Biochemist: The target is the addiction module toxin RelE, from Cytophagales.

Target sequence: MAKEVRWTKVSIVDRFDIYNYWIERTKSEEFSIKLDLLFVQAASLISDFPEIGMESEVPGIRIKIVKNYKIFYLNNEDNIQILRVWDAKQDPKRLIF

Starting nanobody sequence: QVQLQESGGGLVQAGGSLRLSCAVSGITSPPEIMYWYRQAPGKQRELVAIIDVDGWTIYADSAKGRFTISRDNTKNTVYLQMDNLKPEDTAVYYCNAEIRGRRYWGQGTQVTVSS

Backbone model:
């Protein structure tokens, strides 16, 4: 059975920040809406196939790539926990879980 | 089968208030995230507010200080309290629920703010 998906508050903020970034860059919500749907669809895929993402350097945390973004998640006993949605071009030293 | 039904729209004078509701049916647990969007005539749809299952909220700049999103998980209903309404708030308002990585849209409710 597919596991429940839980977005952390930080990951929801990540999605909101990405949404606003692309509104500013494209002067329209169209791309932001489409991109955010891809994040949601990726979370659904992870819930069906929890080991689909690659293992990260942090034990237990896996990464699923969506466009230029990394979705960091944990495969917990009873849920999939989405930790971050991270722009691969950002300084990795700023990434906090 | 997941269904969303908005209600509470209508005609209101500028400076007035309106409360929108969106009831979610066909679900076994509360949606993880619920949203309000709006679409004014001739414009693209825009995000208004977000609320997670624990009641934590995010607002678009256009909504801050005037709109309040809330939810009642016992009724699986999200609300949008809109105060100090302006003619530029005229739009079709849509709710959206995020459930297990899928997003579901309501049909929309019209809000018209007259001067």
């Amino acid at each position: 059975m597919a596991k429940e998906v839980r977005w952390t508050k930080v990951s929801i903020v990540d999605r909101f920040d990405i949404y606003n970034y692309w509104i500013e860059r494209t002067k329209s919500e169209e791309f932001s809406i489409k991109l955010d749907l891809l994040f949601v669809q990726a979370a659904s895929l992870i819930s069906d196939f929890p080991e689909i993402g690659m293992e990260s350097e942090v034990p237990g945390i896996r990464i699923k790539i969506v466009k230029n973004y990394k979705i960091f998640y944990l495969n917990n006993e009873d849920n999939i926990q989405i930790l971050r949605v991270w722009d691969a071009k950002q300084d990795p030293k700023r990434l906090i879980f | 089968q997941v269904q969303l039904q908005e209600s509470g729209g209508g005609l209101v004078q500028a400076g007035g208030s309106l409360r929108l509701s969106c009831a979610v049916s066909g679900i076994t647990s509360p949606p993880e995230i619920m949203y309000w969007y709006r679409q004014a005539p001739g414009k693209q749809r825009e995000l208004v507010a977000i609320i997670d299952v624990d009641g934590w909220t995010i607002y678009a700049d256009s909504a801050k200080g005037r709109f309040t999103i809330s939810r009642d998980n016992t009724k699986n209903t999200v609300y949008l309290q809109m105060d100090n309404l302006k003619p530029e708030d005229t739009a079709v308002y849509y709710c959206n629920a995020e459930i297990r990585g899928r997003r579901y849209w309501g049909q929309g409710t019209q809000v018209t703010v007259s001067s």

Structural biologist: Every structure and binding outcome here is a prediction from a modelled interface, not a measurement.

Biochemist: The first trial is I58->R in CDR2, numbering sequentially along each chain. True or false: it is predicted to bind about as well as the starting design?

Structural biologist: False; it is predicted to bind worse. The binder's I58 rests against I12, V13 and F16 on a target helix, while arginine keeps only F16. A charged side chain probably suits this hydrophobic patch poorly. The starting design remains the running best.

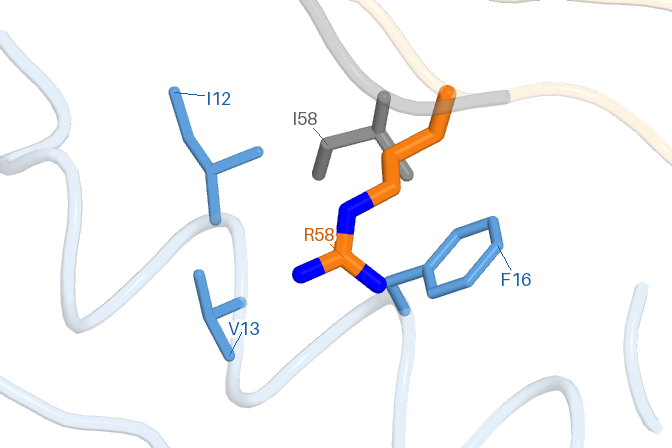
I58->R near target I12, V13 and F16, with the old side chain gray, the new one orange and target residues blue. Throughout, dashed lines are the polar contacts of just the one model drawn; a bond that most other predictions lack is treated as absent in the text.

Biochemist: Does W56->F, also in CDR2, enhance predicted affinity over the running best?

Structural biologist: Yes, greatly, and it becomes the running best. Both rings lie against target K9, I12 and V13. The binder's D52 gains contact with target I12, while D52 and D54 lose their salt bridges to target K9. The smaller ring may fit more comfortably, but the contacts don't explain so large a gain.

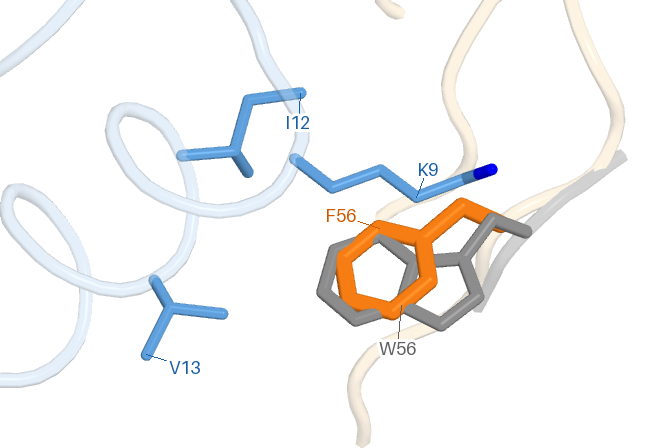
W56->F with target K9, I12 and V13.

Biochemist: Does E98->P in CDR3 cost us any predicted binding?

Structural biologist: Yes, a great deal, and no reliable complex emerges. The binder's E98 hydrogen-bonds to target W7, forms a salt bridge with R15 and leans on V40. Proline cannot supply those polar interactions and may also distort the loop.

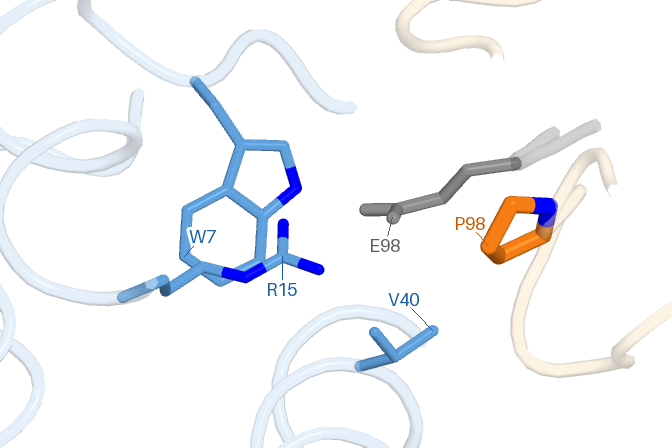
E98->P laid onto the earlier design's pose, with target W7, R15 and V40.

Biochemist: How would you describe the predicted impact of R100->A in CDR3?

Structural biologist: Negligible, most likely. Arginine hydrogen-bonds to the backbone of target A2, whereas alanine only grazes target S44. The binder's R103 also picks up contact with target L37. The lost bond seems dispensable, but without a gain we keep R100.

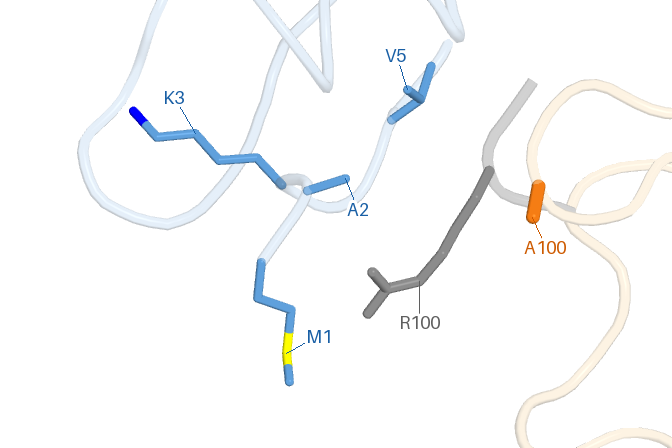
R100->A with target M1, A2, K3 and V5.

Biochemist: Next is R102->K in CDR3. Is it fair to expect about equal binding from this variant and the running best?

Structural biologist: Yes, they are predicted to be about equal. Either side chain just brushes target V40, and the positive charge is preserved, so little changes. R102 stays.

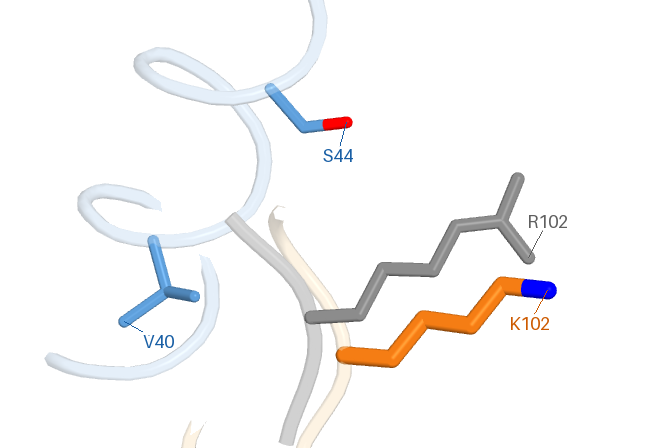
R102->K with target V40 and S44.

Biochemist: Does I58->L in CDR2 raise the predicted affinity?

Structural biologist: No, it is comparable. Leucine covers the same target I12, V13 and F16, as suits a hydrophobic residue of the same size. The binder's E32 gains contact with target R6 and a hydrogen bond to the W7 backbone, without evident benefit. We keep isoleucine.

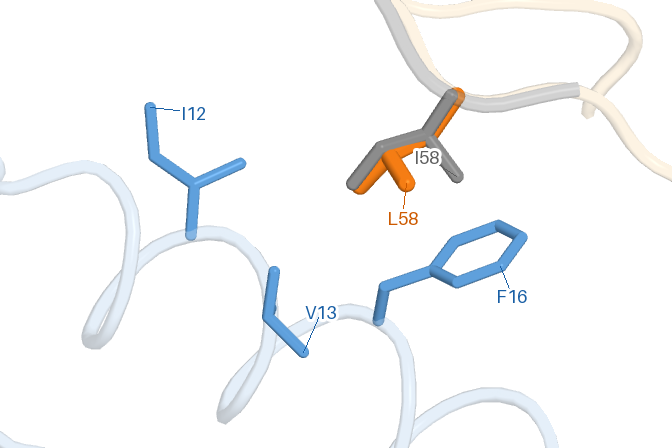
I58->L with target I12, V13 and F16.

Biochemist: Is there a predicted cost to R103->W in CDR3?

Structural biologist: No, it gains predicted binding and joins F56 in the running best. Arginine forms a salt bridge with target D36 but sits near the like charge of target R15. Tryptophan spreads over the target's helical I33, D36, L37 and V40. Covering that largely hydrophobic surface and removing the repulsion probably outweigh the lost salt bridge.

Elsewhere, binder E32 gains contacts with target R6 and the W7 backbone, and binder E46 with target E29. Hydrogen bonds from the binder's L47 backbone to target E29 and from binder R100 to the target's A2 backbone disappear.

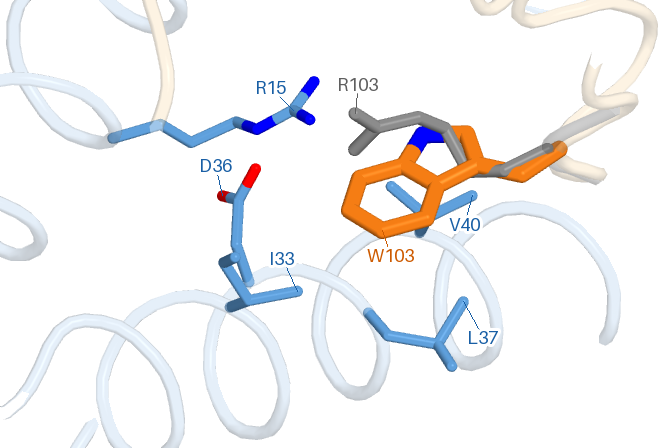
R103->W with target R15, I33, D36, L37 and V40.

Biochemist: What impact is expected from S29->L in CDR1?

Structural biologist: Probably next to none. Serine and leucine both only skim target E4, so the added hydrophobic bulk apparently finds nothing to cover. S29 stays.

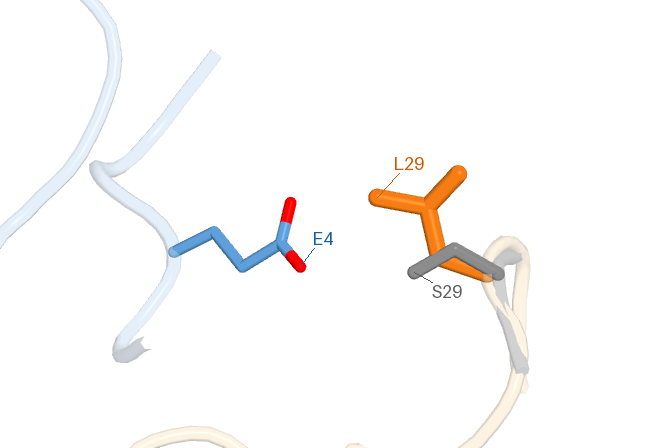
S29->L with target E4.

Biochemist: True or false: E98->D in CDR3 is predicted to match the running best?

Structural biologist: False; its predicted binding is weaker. Aspartate retains the charge but loses the hydrogen bond to target W7 and the salt bridge to R15, making only faint contact with W7 and V40. Being a carbon shorter, it probably cannot reach. We keep glutamate.

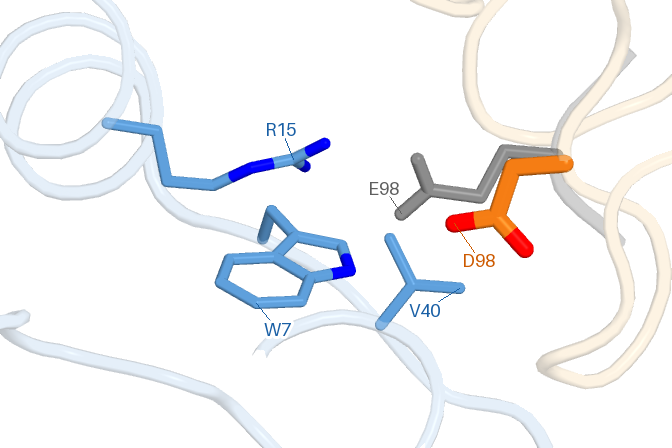
E98->D with target W7, R15 and V40.

Biochemist: Does I58->F in CDR2 improve the modelled affinity?

Structural biologist: No, it is sharply diminished, with no trustworthy pose to inspect. Isoleucine and leucine both fit against target I12, V13 and F16, so I infer that the ring is too bulky or the wrong shape. Hydrophobicity alone seems insufficient here.

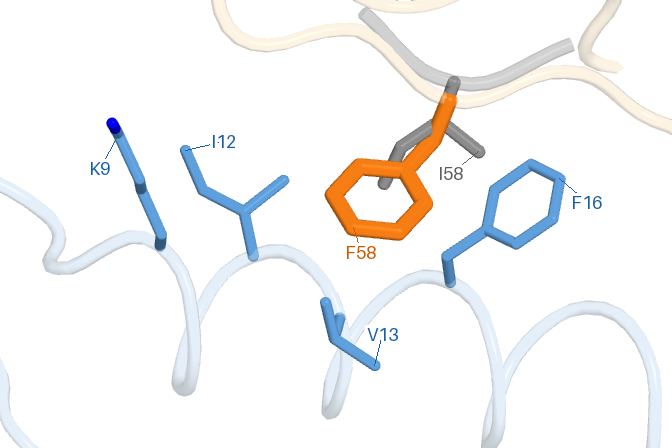
I58->F with target K9, I12, V13 and F16.

Biochemist: Do we give up any predicted binding with Y35->D in CDR1?

Structural biologist: Yes, a lot, and the placement of the binder becomes uncertain. Tyrosine hydrogen-bonds to target R15. An acid might seem a natural partner for arginine, but aspartate is much shorter and probably leaves a gap where the ring sits. Y35 stays.

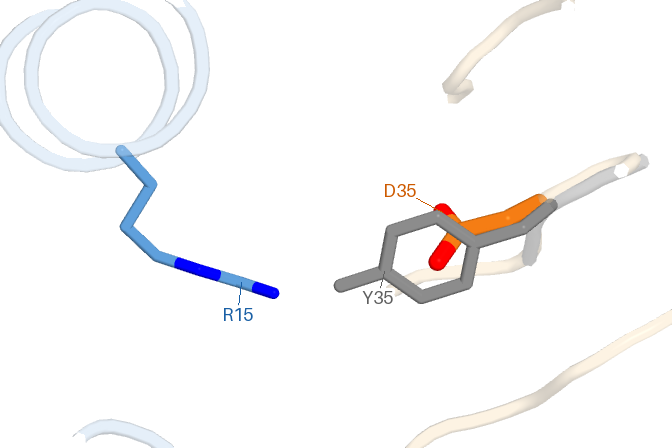
Y35->D with target R15.

Biochemist: How would you describe the computed effect of Y59->A in CDR2?

Structural biologist: Most likely negligible. Both residues have only marginal contact with target F16, suggesting that the ring contributes little. The binder's R100 loses the salt bridge it now makes with target E4, at no apparent cost. The running best is unchanged.

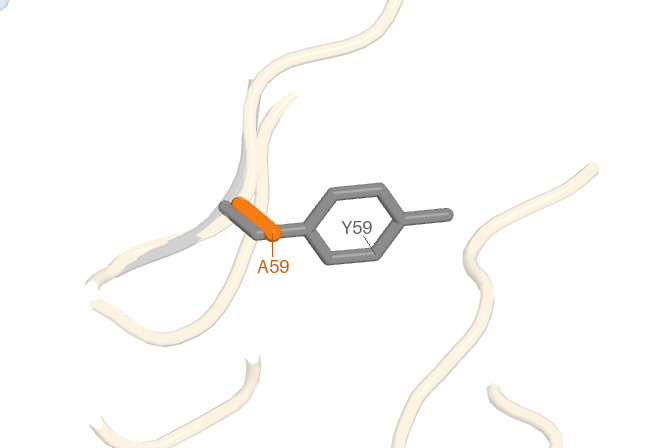
Y59->A, with no target residue close enough to be drawn.

Biochemist: Take G101->R in CDR3. Should we expect about equal binding?

Structural biologist: No, it is predicted to bind far worse, and no dependable arrangement is found. The binder's glycine lies lightly against target V5, V40, Q41, A43 and S44. That space may be too confined for a long, charged side chain, so the substitution is dropped.

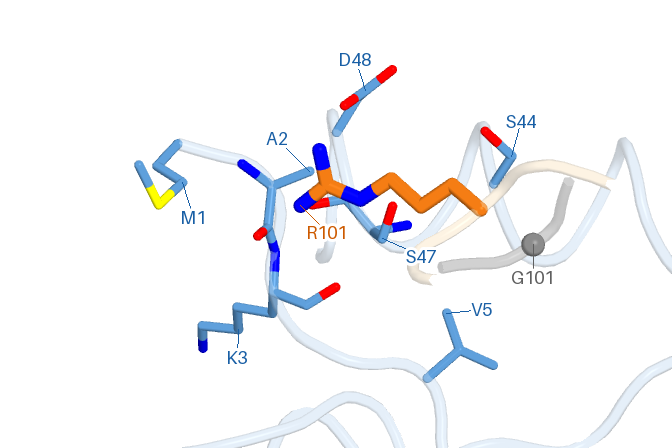
G101->R laid onto the earlier design's pose, with target M1, A2, K3, V5, S44, S47 and D48.

Biochemist: Does Y59->F in CDR2 enhance predicted affinity?

Structural biologist: No, it is much the same. Phenylalanine, like tyrosine, hardly meets target F16, though binder F56 gains contact with target I12. Together with the alanine result, this suggests a peripheral position. We keep Y59.

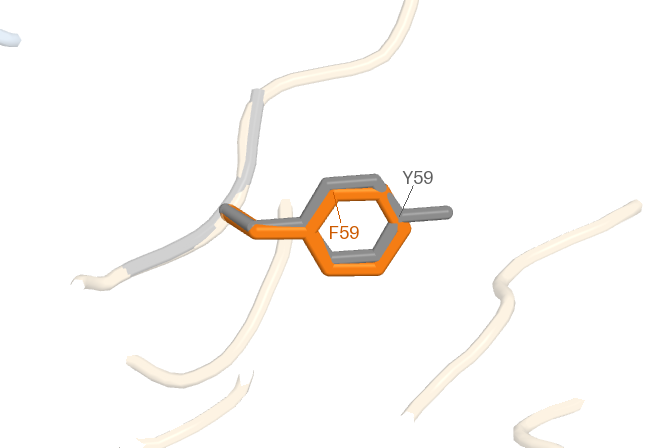
Y59->F, with no target residue near enough to be shown.

Biochemist: Does I33->F in the binder's CDR1 cost anything in predicted binding?

Structural biologist: Yes, heavily, so isoleucine stays. Both side chains sit against target W7 and I12, but the surroundings shift. Binder E32 loses target R6 and its hydrogen bond to the W7 backbone, and the binder's L47 backbone switches its hydrogen bond from target Y19 to E29. Binder D52 gains a salt bridge with target K9, and binder F56 a contact with I12. The larger ring may push the partners out of their best fit, though the contacts alone don't establish that.

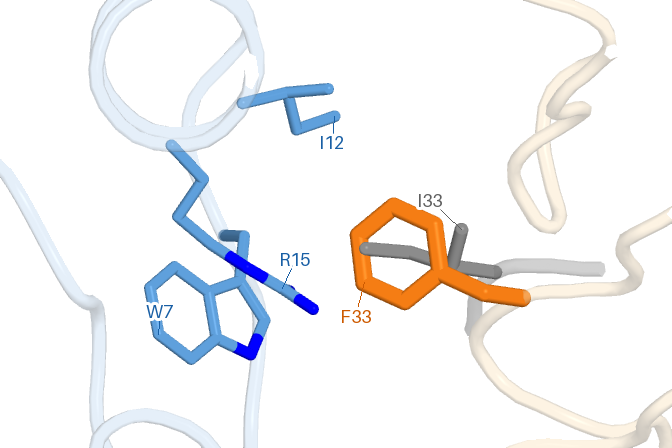
Binder I33->F with target W7, I12 and R15.

Biochemist: And what is the predicted impact of G101->V in CDR3?

Structural biologist: Negligible, in all likelihood. Valine nestles against target V5, A43 and S44, so there seems to be room for a compact side chain. Binder Q44, I50 and D52 gain interactions with target E29, F16 and K9, respectively. However, binder E32 loses target R6 and W7, and binder R100 its salt bridge to E4. These changes may cancel, and glycine stays.

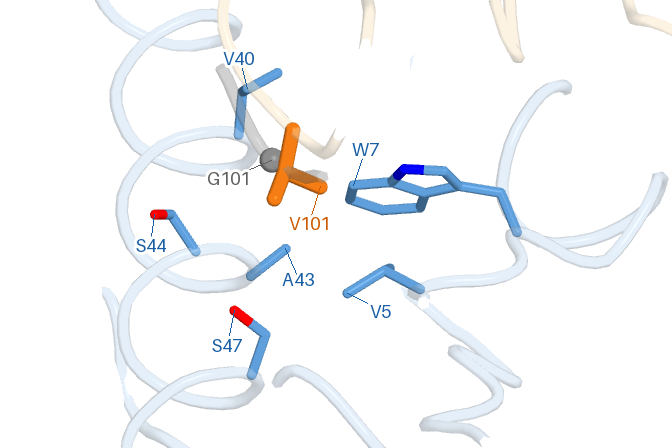
G101->V with target V5, W7, V40, A43, S44 and S47.

Biochemist: Now I58->L is tried with W103 in place. True or false: predicted binding about equals that of the running best?

Structural biologist: True. Leucine again meets target I12, V13 and F16, and binder I50 adds contact with F16. The two aliphatic residues look interchangeable in both backgrounds, and I58 is retained.

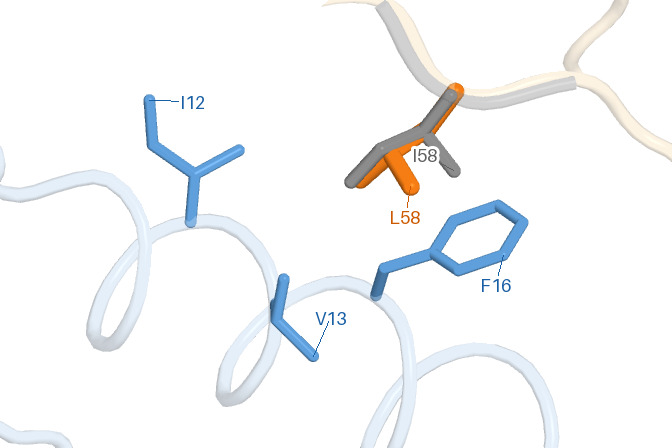
I58->L in the W103 design, with target I12, V13 and F16.

Biochemist: Does D54->E in CDR2 give higher predicted affinity?

Structural biologist: No, it is comparable. The binder's D54 now forms a salt bridge with target R6, and glutamate does likewise. This pairing seems to tolerate either length, and D54 stays.

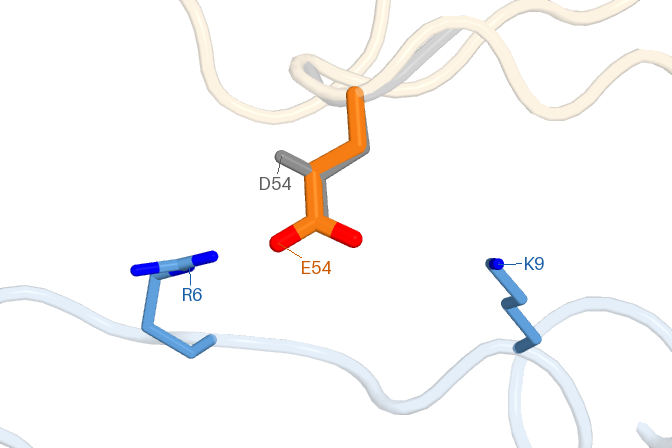
D54->E with target R6 and K9.

Biochemist: Is any predicted binding sacrificed with E98->R in CDR3?

Structural biologist: Yes, a large amount, and no convincing complex forms. Glutamate's interactions with target W7, R15 and V40 are at stake, and arginine would put a positive charge beside R15. Along with proline and aspartate, this suggests a need for both negative charge and reach.

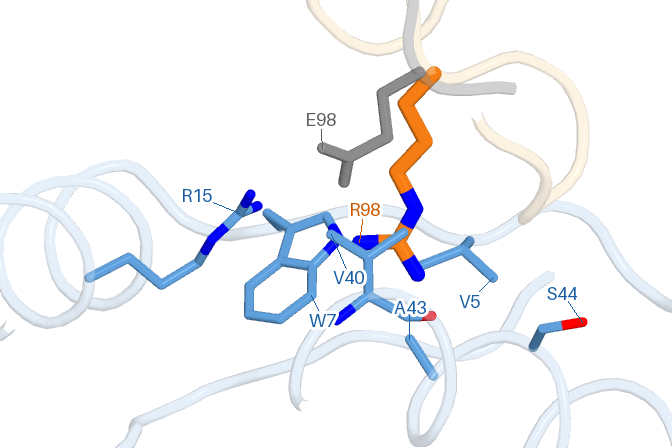
E98->R laid onto the earlier design's pose, with target V5, W7, R15, V40, A43 and S44.

Biochemist: Which design comes out best overall?

Structural biologist: The one carrying W56->F and R103->W. It is predicted to bind far better than the start, with a confidently modelled interface.

Its sequence is: QVQLQESGGGLVQAGGSLRLSCAVSGITSPPEIMYWYRQAPGKQRELVAIIDVDGFTIYADSAKGRFTISRDNTKNTVYLQMDNLKPEDTAVYYCNAEIRGRWYWGQGTQVTVSS

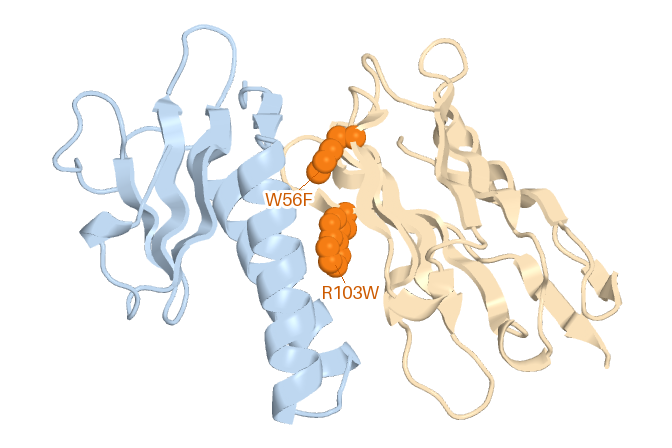
The whole final complex, with the target pale blue, the binder pale orange and side chains that differ from the start as orange spheres.

Biochemist: What does this target want from a binder?

Structural biologist: The predictions favor well-fitted hydrophobic side chains around a polar anchor. On the binder, that means phenylalanine at 56 against target K9 and V13, isoleucine or leucine at 58 against I12, V13 and F16, and isoleucine at 33 against W7 and I12. Tryptophan at 103 covers the target's I33, D36, L37 and V40. The anchor is binder E98 and Y35, both engaging target R15, with E98 also bonding to target W7.

Binder positions 29, 54, 59, 100 and 102 tolerate the substitutions tried, and 101 accepts glycine or valine. The predictions argue against phenylalanine at 33 or 58, arginine at 58 or 101, aspartate at 35, and shortening, removing or reversing the charged side chain at 98.